Engineer: This site on the Leptospira divalent ion tolerance protein mixes acidic side chains with exposed aromatic and aliphatic ones, spread over helices, strands and loops. How does a 67-residue minibinder cover the greasy patches while satisfying the polar groups beside them?

Target: MEFEIEYVTVYTTFPSKAEAKETAKILVTEKLAACANLIDQMESIYVWNEQLEETTEVVCLLKTTMEKSEPLIQRIRDLHSYDIPCIVGWPILKGNPSYLDWIRKSL

Starting binder: QELPYSELVARFRRALKAANRRRRAARGEEPPPHRLSPEQERATEEFRRIAEAGDTEAMQRLIRALQ

Here is the predicted structure of the unmutated complex.
Amino acid sequence: MEFEIEYVTVYTTFPSKAEAKETAKILVTEKLAACANLIDQMESIYVWNEQLEETTEVVCLLKTTMEKSEPLIQRIRDLHSYDIPCIVGWPILKGNPSYLDWIRKSL
Amino acid sequence: QELPYSELVARFRRALKAANRRRRAARGEEPPPHRLSPEQERATEEFRRIAEAGDTEAMQRLIRALQ
């Protein structure tokens, strides 16, 4: 299989740092993600009801395995305050082998 | 005491979203994808205060009031 994906980064955004930290701690503690990277003060620009809107959000990048990505996404949906949260998975095609091994061992 | 905090968070978030959907449906509105309504912000802040105080009965009342 030329494109077997073993590891996934799940990207999601939150309305506040408090919610992002709370959710990230739950996800890591439940072993759905090996780690979470939080980036505060991200600006979201989008059109809503024909108006250009700008909001501030917090980015959350979660490292996990392909096998855990679906239960991770579902758990984020359950914990998330938004009705339609941004939750997307990105395949990790290559990486530092010892770091990738650490992801699997952490789960 | 027997419900893990993570399940309490999930229950609260589910209840708040359902309540907000009912309110918006009555007004013909859709939820915005990148922000909370002021009502959601107030309820979320109340949830945090009750959780920090460890008041399990107040927490159950908050969640039931949303349903």
């Amino acid at each position: 299989m030329e494109f077997e994906i073993e590891y996934v980064t799940v990207y999601t955004t939150f309305p506040s740092k408090a919610e992002a930290k709370e959710t990230a701690k739950i996800l890591v503690t439940e072993k759905l993600a090996a780690c979470a990277n939080l980036i505060d003060q991200m600006e979201s620009i989008y059109v809503w009801n024909e108006q250009l809107e700008e909001t501030t959000e917090v980015v959350c990048l979660l490292k996990t395995t392909m096998e855990k990505s679906e239960p991770l996404i579902q758990r984020i949906r359950d914990l998330h305050s938004y009705d339609i949260p941004c939750i997307v998975g990105w395949p990790i095609l290559k990486g530092n082998p010892s770091y990738l091994d650490w992801i699997r061992k952490s789960l | 005491q027997e419900l893990p905090y993570s399940e309490l968070v999930a229950r609260f978030r589910r209840a708040l979203k359902a309540a907000n959907r009912r309110r918006r449906a009555a007004r013909g509105e859709e939820p915005p994808p990148h922000r909370l309504s002021p009502e959601q912000e107030r309820a979320t802040e109340e949830f945090r205060r009750i959780a920090e105080a460890g008041d399990t009965e107040a927490m159950q009342r908050l969640i039931r009031a949303l349903q």

Analyst: It lays its first helix and the following loop across that surface. The structures here are computed rather than measured, as is every verdict on whether a replacement strengthens, weakens or maintains binding.

Engineer: The first trial is P32F. This binder loop proline rests against target W48.

Analyst: The replacement is predicted to be neutral. Phenylalanine meets the same tryptophan without finding another partner, so the starting design remains the incumbent.

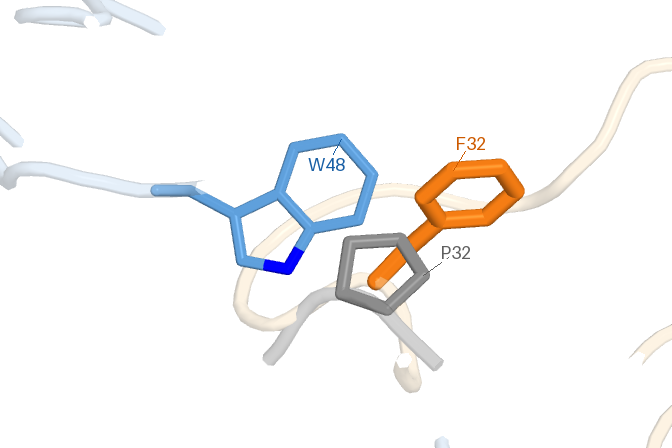
P32F beside target W48, with the old side chain gray, the new one orange and target residues blue. Each close-up shows one of several predicted models, with close polar atoms joined by dashes; a bond that most other predictions lack is treated as absent in the text.

Engineer: What about K17G? This first-helix lysine hydrogen-bonds to the target backbone at R77 and H80 and lies against S81 and D83.

Analyst: That is expected to hurt. Glycine only grazes D83. Losing the hydrogen bonds probably matters, and glycine may also loosen the helix.

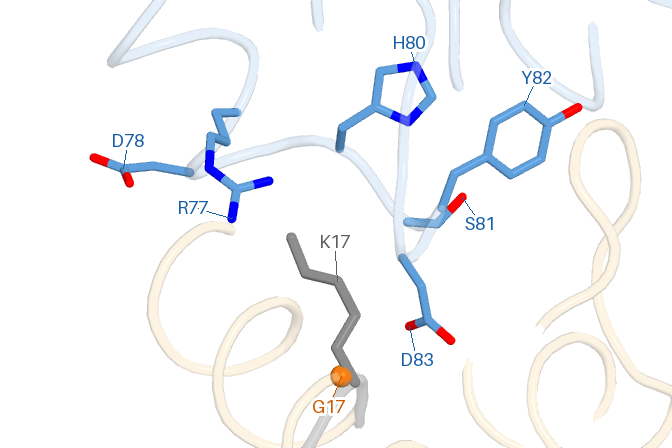
K17G with target R77, H80, S81 and D83.

Engineer: In the binder's loop, R35 forms a salt bridge with target E53 and touches T55. How does R35K fare?

Analyst: Predicted binding is about the same. Lysine preserves both interactions, and the incumbent stands.

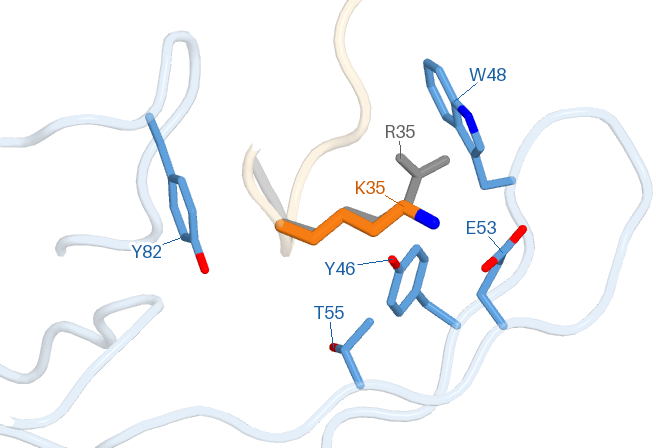
R35K with target E53 and T55.

Engineer: Next is V9N, where the first helix meets target E22, I26 and L79.

Analyst: The variant is expected to be a weaker binder. Asparagine retains only L79, and binder R13 loses its salt bridge to E22. A polar amide likely suits this largely hydrophobic patch poorly.

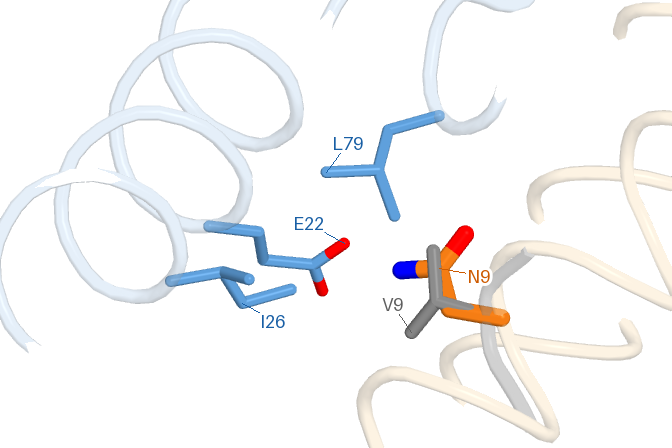
V9N with target E22, I26 and L79.

Engineer: The binder's own E30 sits in the loop, against target W48. What does E30I do?

Analyst: It is predicted to be neutral. The residue now hydrogen-bonds to W48 through its backbone, which requires no particular side chain.

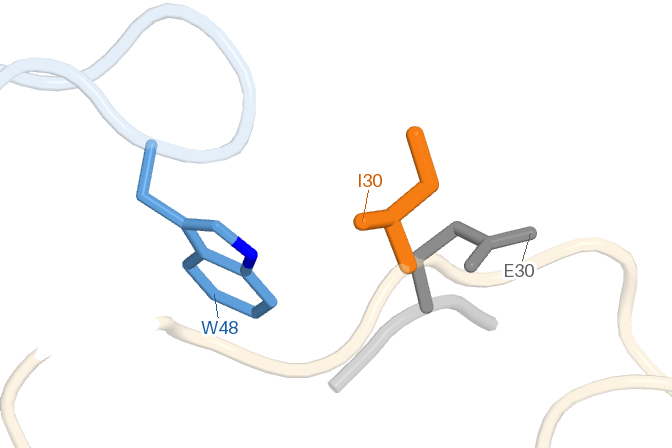
Binder E30I beside target W48.

Engineer: And R35Y, replacing the arginine that contacts target E53 and T55?

Analyst: The score barely distinguishes it from the incumbent. Tyrosine gives up both contacts and just brushes target Y82, so the salt bridge appears dispensable.

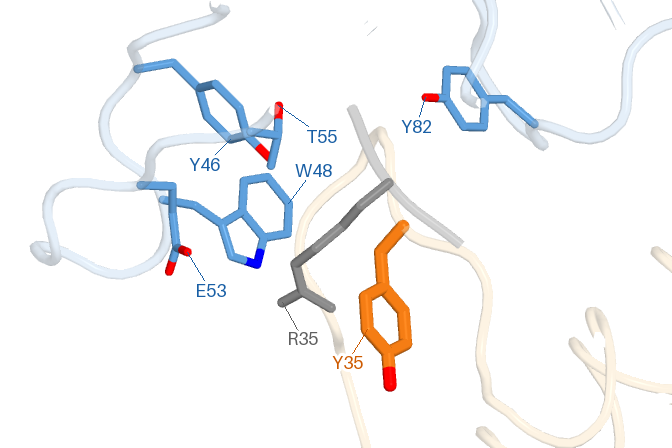
R35Y with target E53, T55 and Y82.

Engineer: Binder L36, also in the loop, nestles against target P15, S81 and Y82. What happens with L36S?

Analyst: It is expected neither to help nor to hurt. Serine hardly reaches S81 and Y82, but binder P33 and R35 gain hydrogen bonds to target Y46, which may compensate.

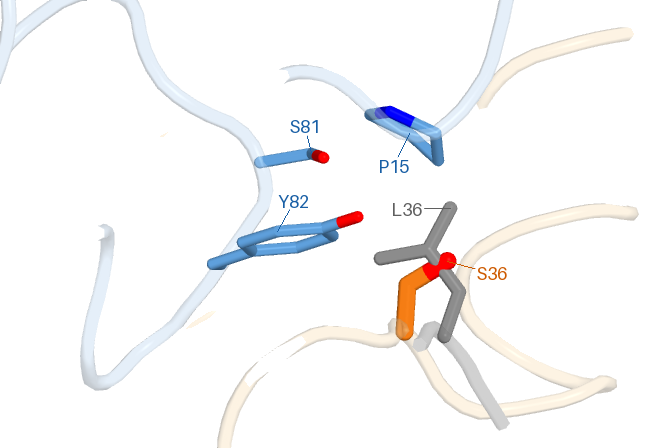
L36S with target P15, S81 and Y82.

Engineer: Y5K replaces a first-helix tyrosine that lies against target E22 and hydrogen-bonds to it.

Analyst: Again the prediction is neutral. Lysine finds no lasting partner despite the nearby acid, suggesting that this position contributes little.

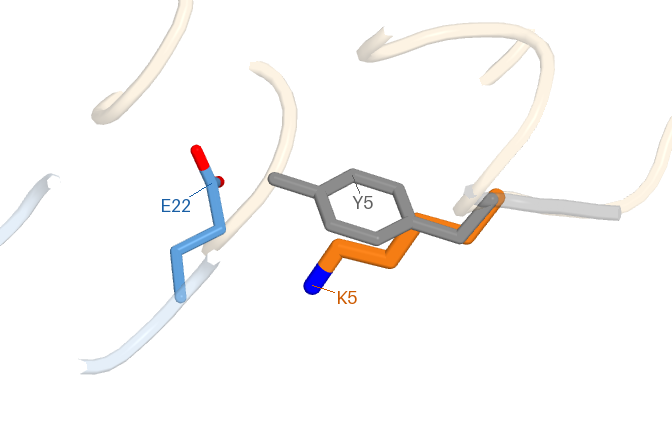
Y5K near target E22.

Engineer: Now R13K, in the same helix. The arginine forms salt bridges with target E19 and E22, hydrogen-bonds to the L79 backbone, and lies along E19, L79, H80 and S81.

Analyst: This is expected to be a stronger binder, and it becomes the incumbent. Lysine gives up E22 but keeps the E19 bridge, the backbone bond and the contacts with L79, H80 and S81. Binder N20 gains a hydrogen bond to target D83, and binder R48 reaches target A18. The slimmer side chain may let the binder seat better.

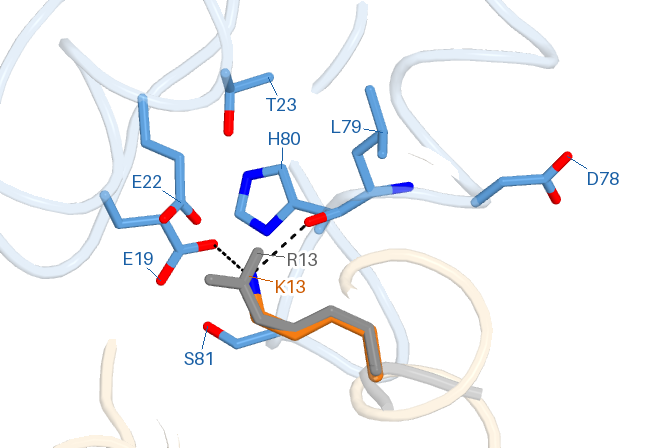
R13K with target E19, E22, L79, H80 and S81.

Engineer: With K13 in place, how does L36K do, at the leucine touching target P15, S81 and Y82?

Analyst: It is predicted to be deleterious. Lysine keeps P15 and bridges to target E19, but leaves S81 and Y82, while binder N20 loses its bond to D83. Since serine is tolerated in the starting design, the trouble may be a long, charged side chain disturbing its neighbours.

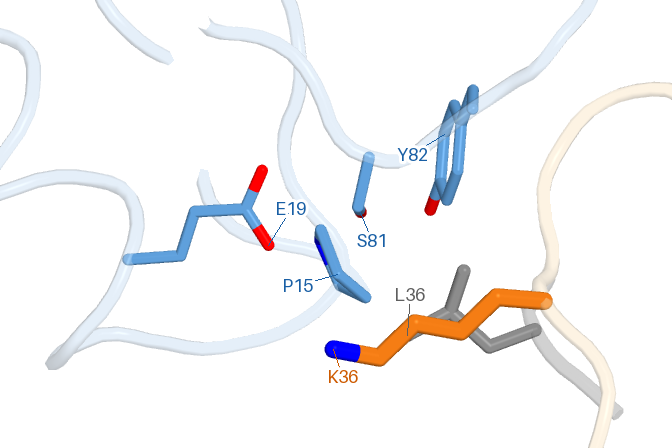
L36K with target P15, E19, S81 and Y82.

Engineer: What of Y5K on this incumbent, again removing the tyrosine's contact and hydrogen bond with target E22?

Analyst: No real change in binding is expected. K5 has no persistent partner, while binder V9 and K13 pick up contacts with E22. Y5 stays.

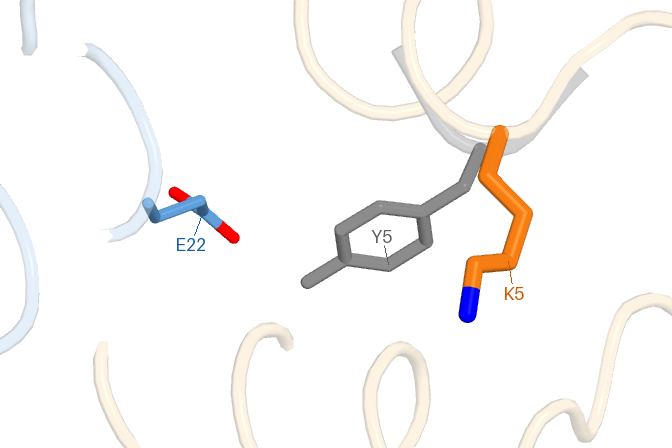
Y5K and target E22.

Engineer: Binder S6, early in the first helix, touches target I26 and hydrogen-bonds to target E30 and R75. What about S6L?

Analyst: It is far inferior by the score. Leucine contacts target K25 and I26 but cannot make those hydrogen bonds, and binder E7 loses its salt bridge to R75. The added bulk probably displaces this end of the helix from its polar partners.

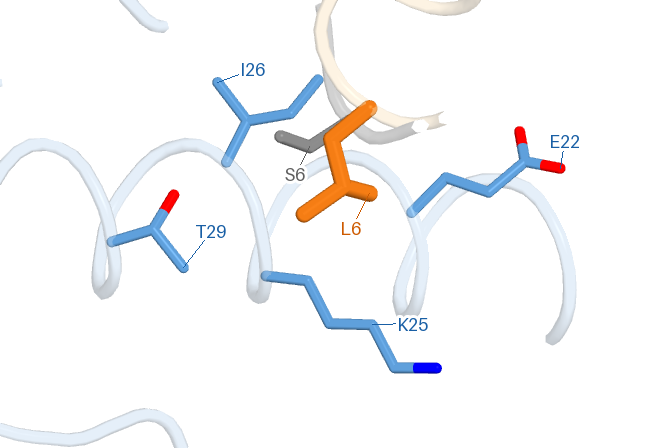
S6L with target E22, K25, I26 and T29, the old binder overlaid on the new pose.

Engineer: In the incumbent, binder E30 only skims target W48. How does E30Y compare?

Analyst: The replacement is expected to hurt. Tyrosine gains a backbone hydrogen bond to W48 and touches target I84, while binder R24 takes over from R21 in bridging to D83. These contacts do not readily explain the decline.

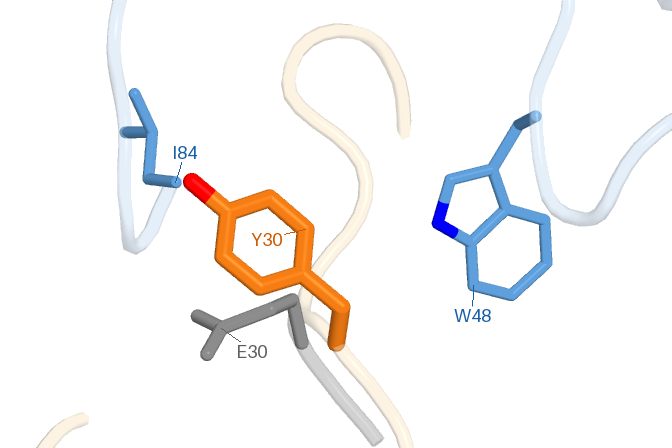
Binder E30Y with target W48 and I84.

Engineer: Then P32N, at the loop proline resting on target W48?

Analyst: It is predicted to be beneficial and joins K13 in the new incumbent. Asparagine keeps W48, adds target Y46 and hydrogen-bonds to target E53, while the backbone of binder P31 bonds to W48. An amide can donate a hydrogen bond where proline and phenylalanine side chains cannot, which plausibly suits this border between aromatic rings and an acid.

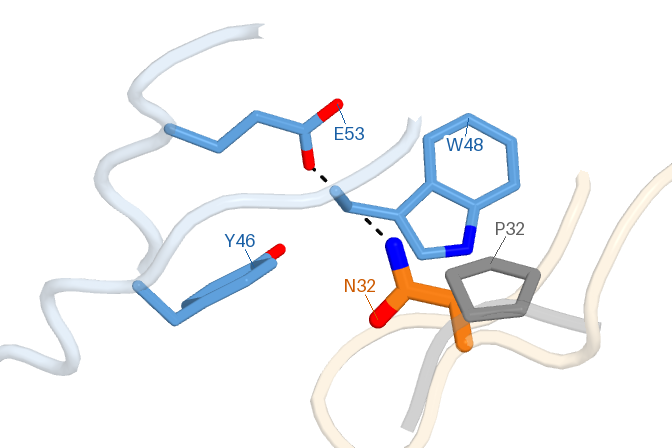
P32N with target Y46, W48 and E53.

Engineer: K13R restores the arginine. The lysine currently bridges to target E19, bonds to the L79 backbone and touches L79, H80 and S81.

Analyst: The reversal is inferior by the score. Arginine regains the E22 bridge, but binder L16 loses target S81 and binder N20 loses D83. The N20 bond again accompanies lysine, supporting the idea that overall fit outweighs an extra salt bridge.

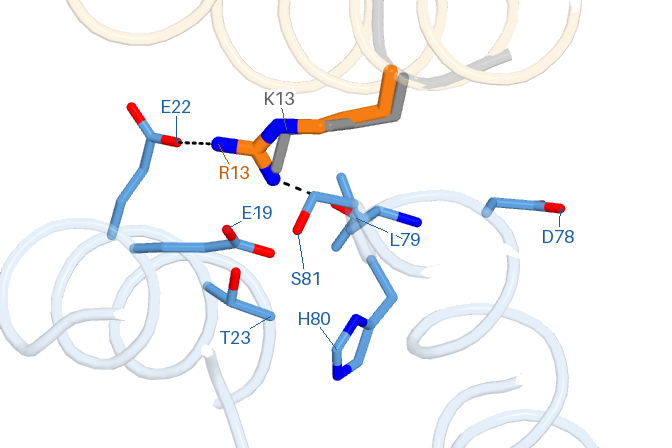
K13R with target E19, E22, L79, H80 and S81.

Engineer: And K17L? That lysine bonds to the target backbone at R77 and H80 and now lies against S81, Y82 and D83.

Analyst: A weaker binder is expected. Leucine retains S81, Y82 and D83 but loses the hydrogen bonds. Taken with the glycine result, this suggests that the lysine's amino group matters beyond filling space.

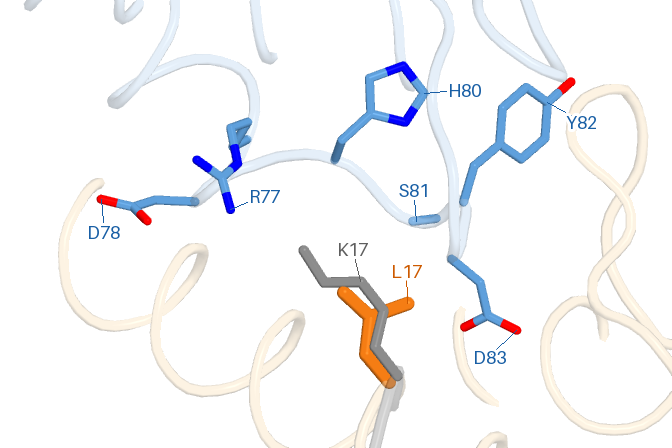
K17L with target R77, H80, S81, Y82 and D83.

Engineer: Which design comes out best?

Analyst: The one carrying R13K+P32N. It is far superior to the start by the score, and its interface is predicted with confidence.

Final binder: QELPYSELVARFKRALKAANRRRRAARGEEPNPHRLSPEQERATEEFRRIAEAGDTEAMQRLIRALQ

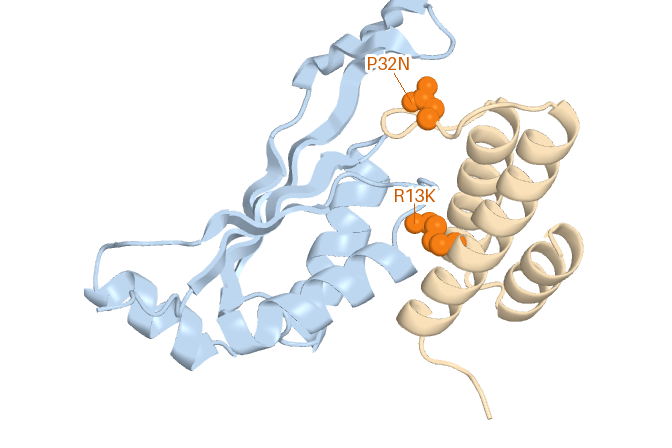
The final complex, with the target pale blue, the binder pale orange and side chains that differ from the start as orange spheres.

Engineer: So what does this target want from a binder?

Analyst: Along the binder's first helix, the predictions favor a small hydrogen-bonding serine at 6 for target E30 and R75, and a nonpolar valine at 9 against L79. They favor lysine over arginine at 13, serving target E19 and the L79 backbone, and lysine at 17 for the backbone of R77 and H80. In the loop they favor asparagine at 32, beside target Y46, W48 and E53. Binder H34 also contacts the target's strands and Y82, though no trial tests it.

Binder positions 5 and 35 appear tolerant. The predictions argue against leucine at 6, asparagine at 9, glycine or leucine at 17, tyrosine at 30 and lysine at 36. Even on this acidic surface, an added salt bridge does not guarantee better predicted binding.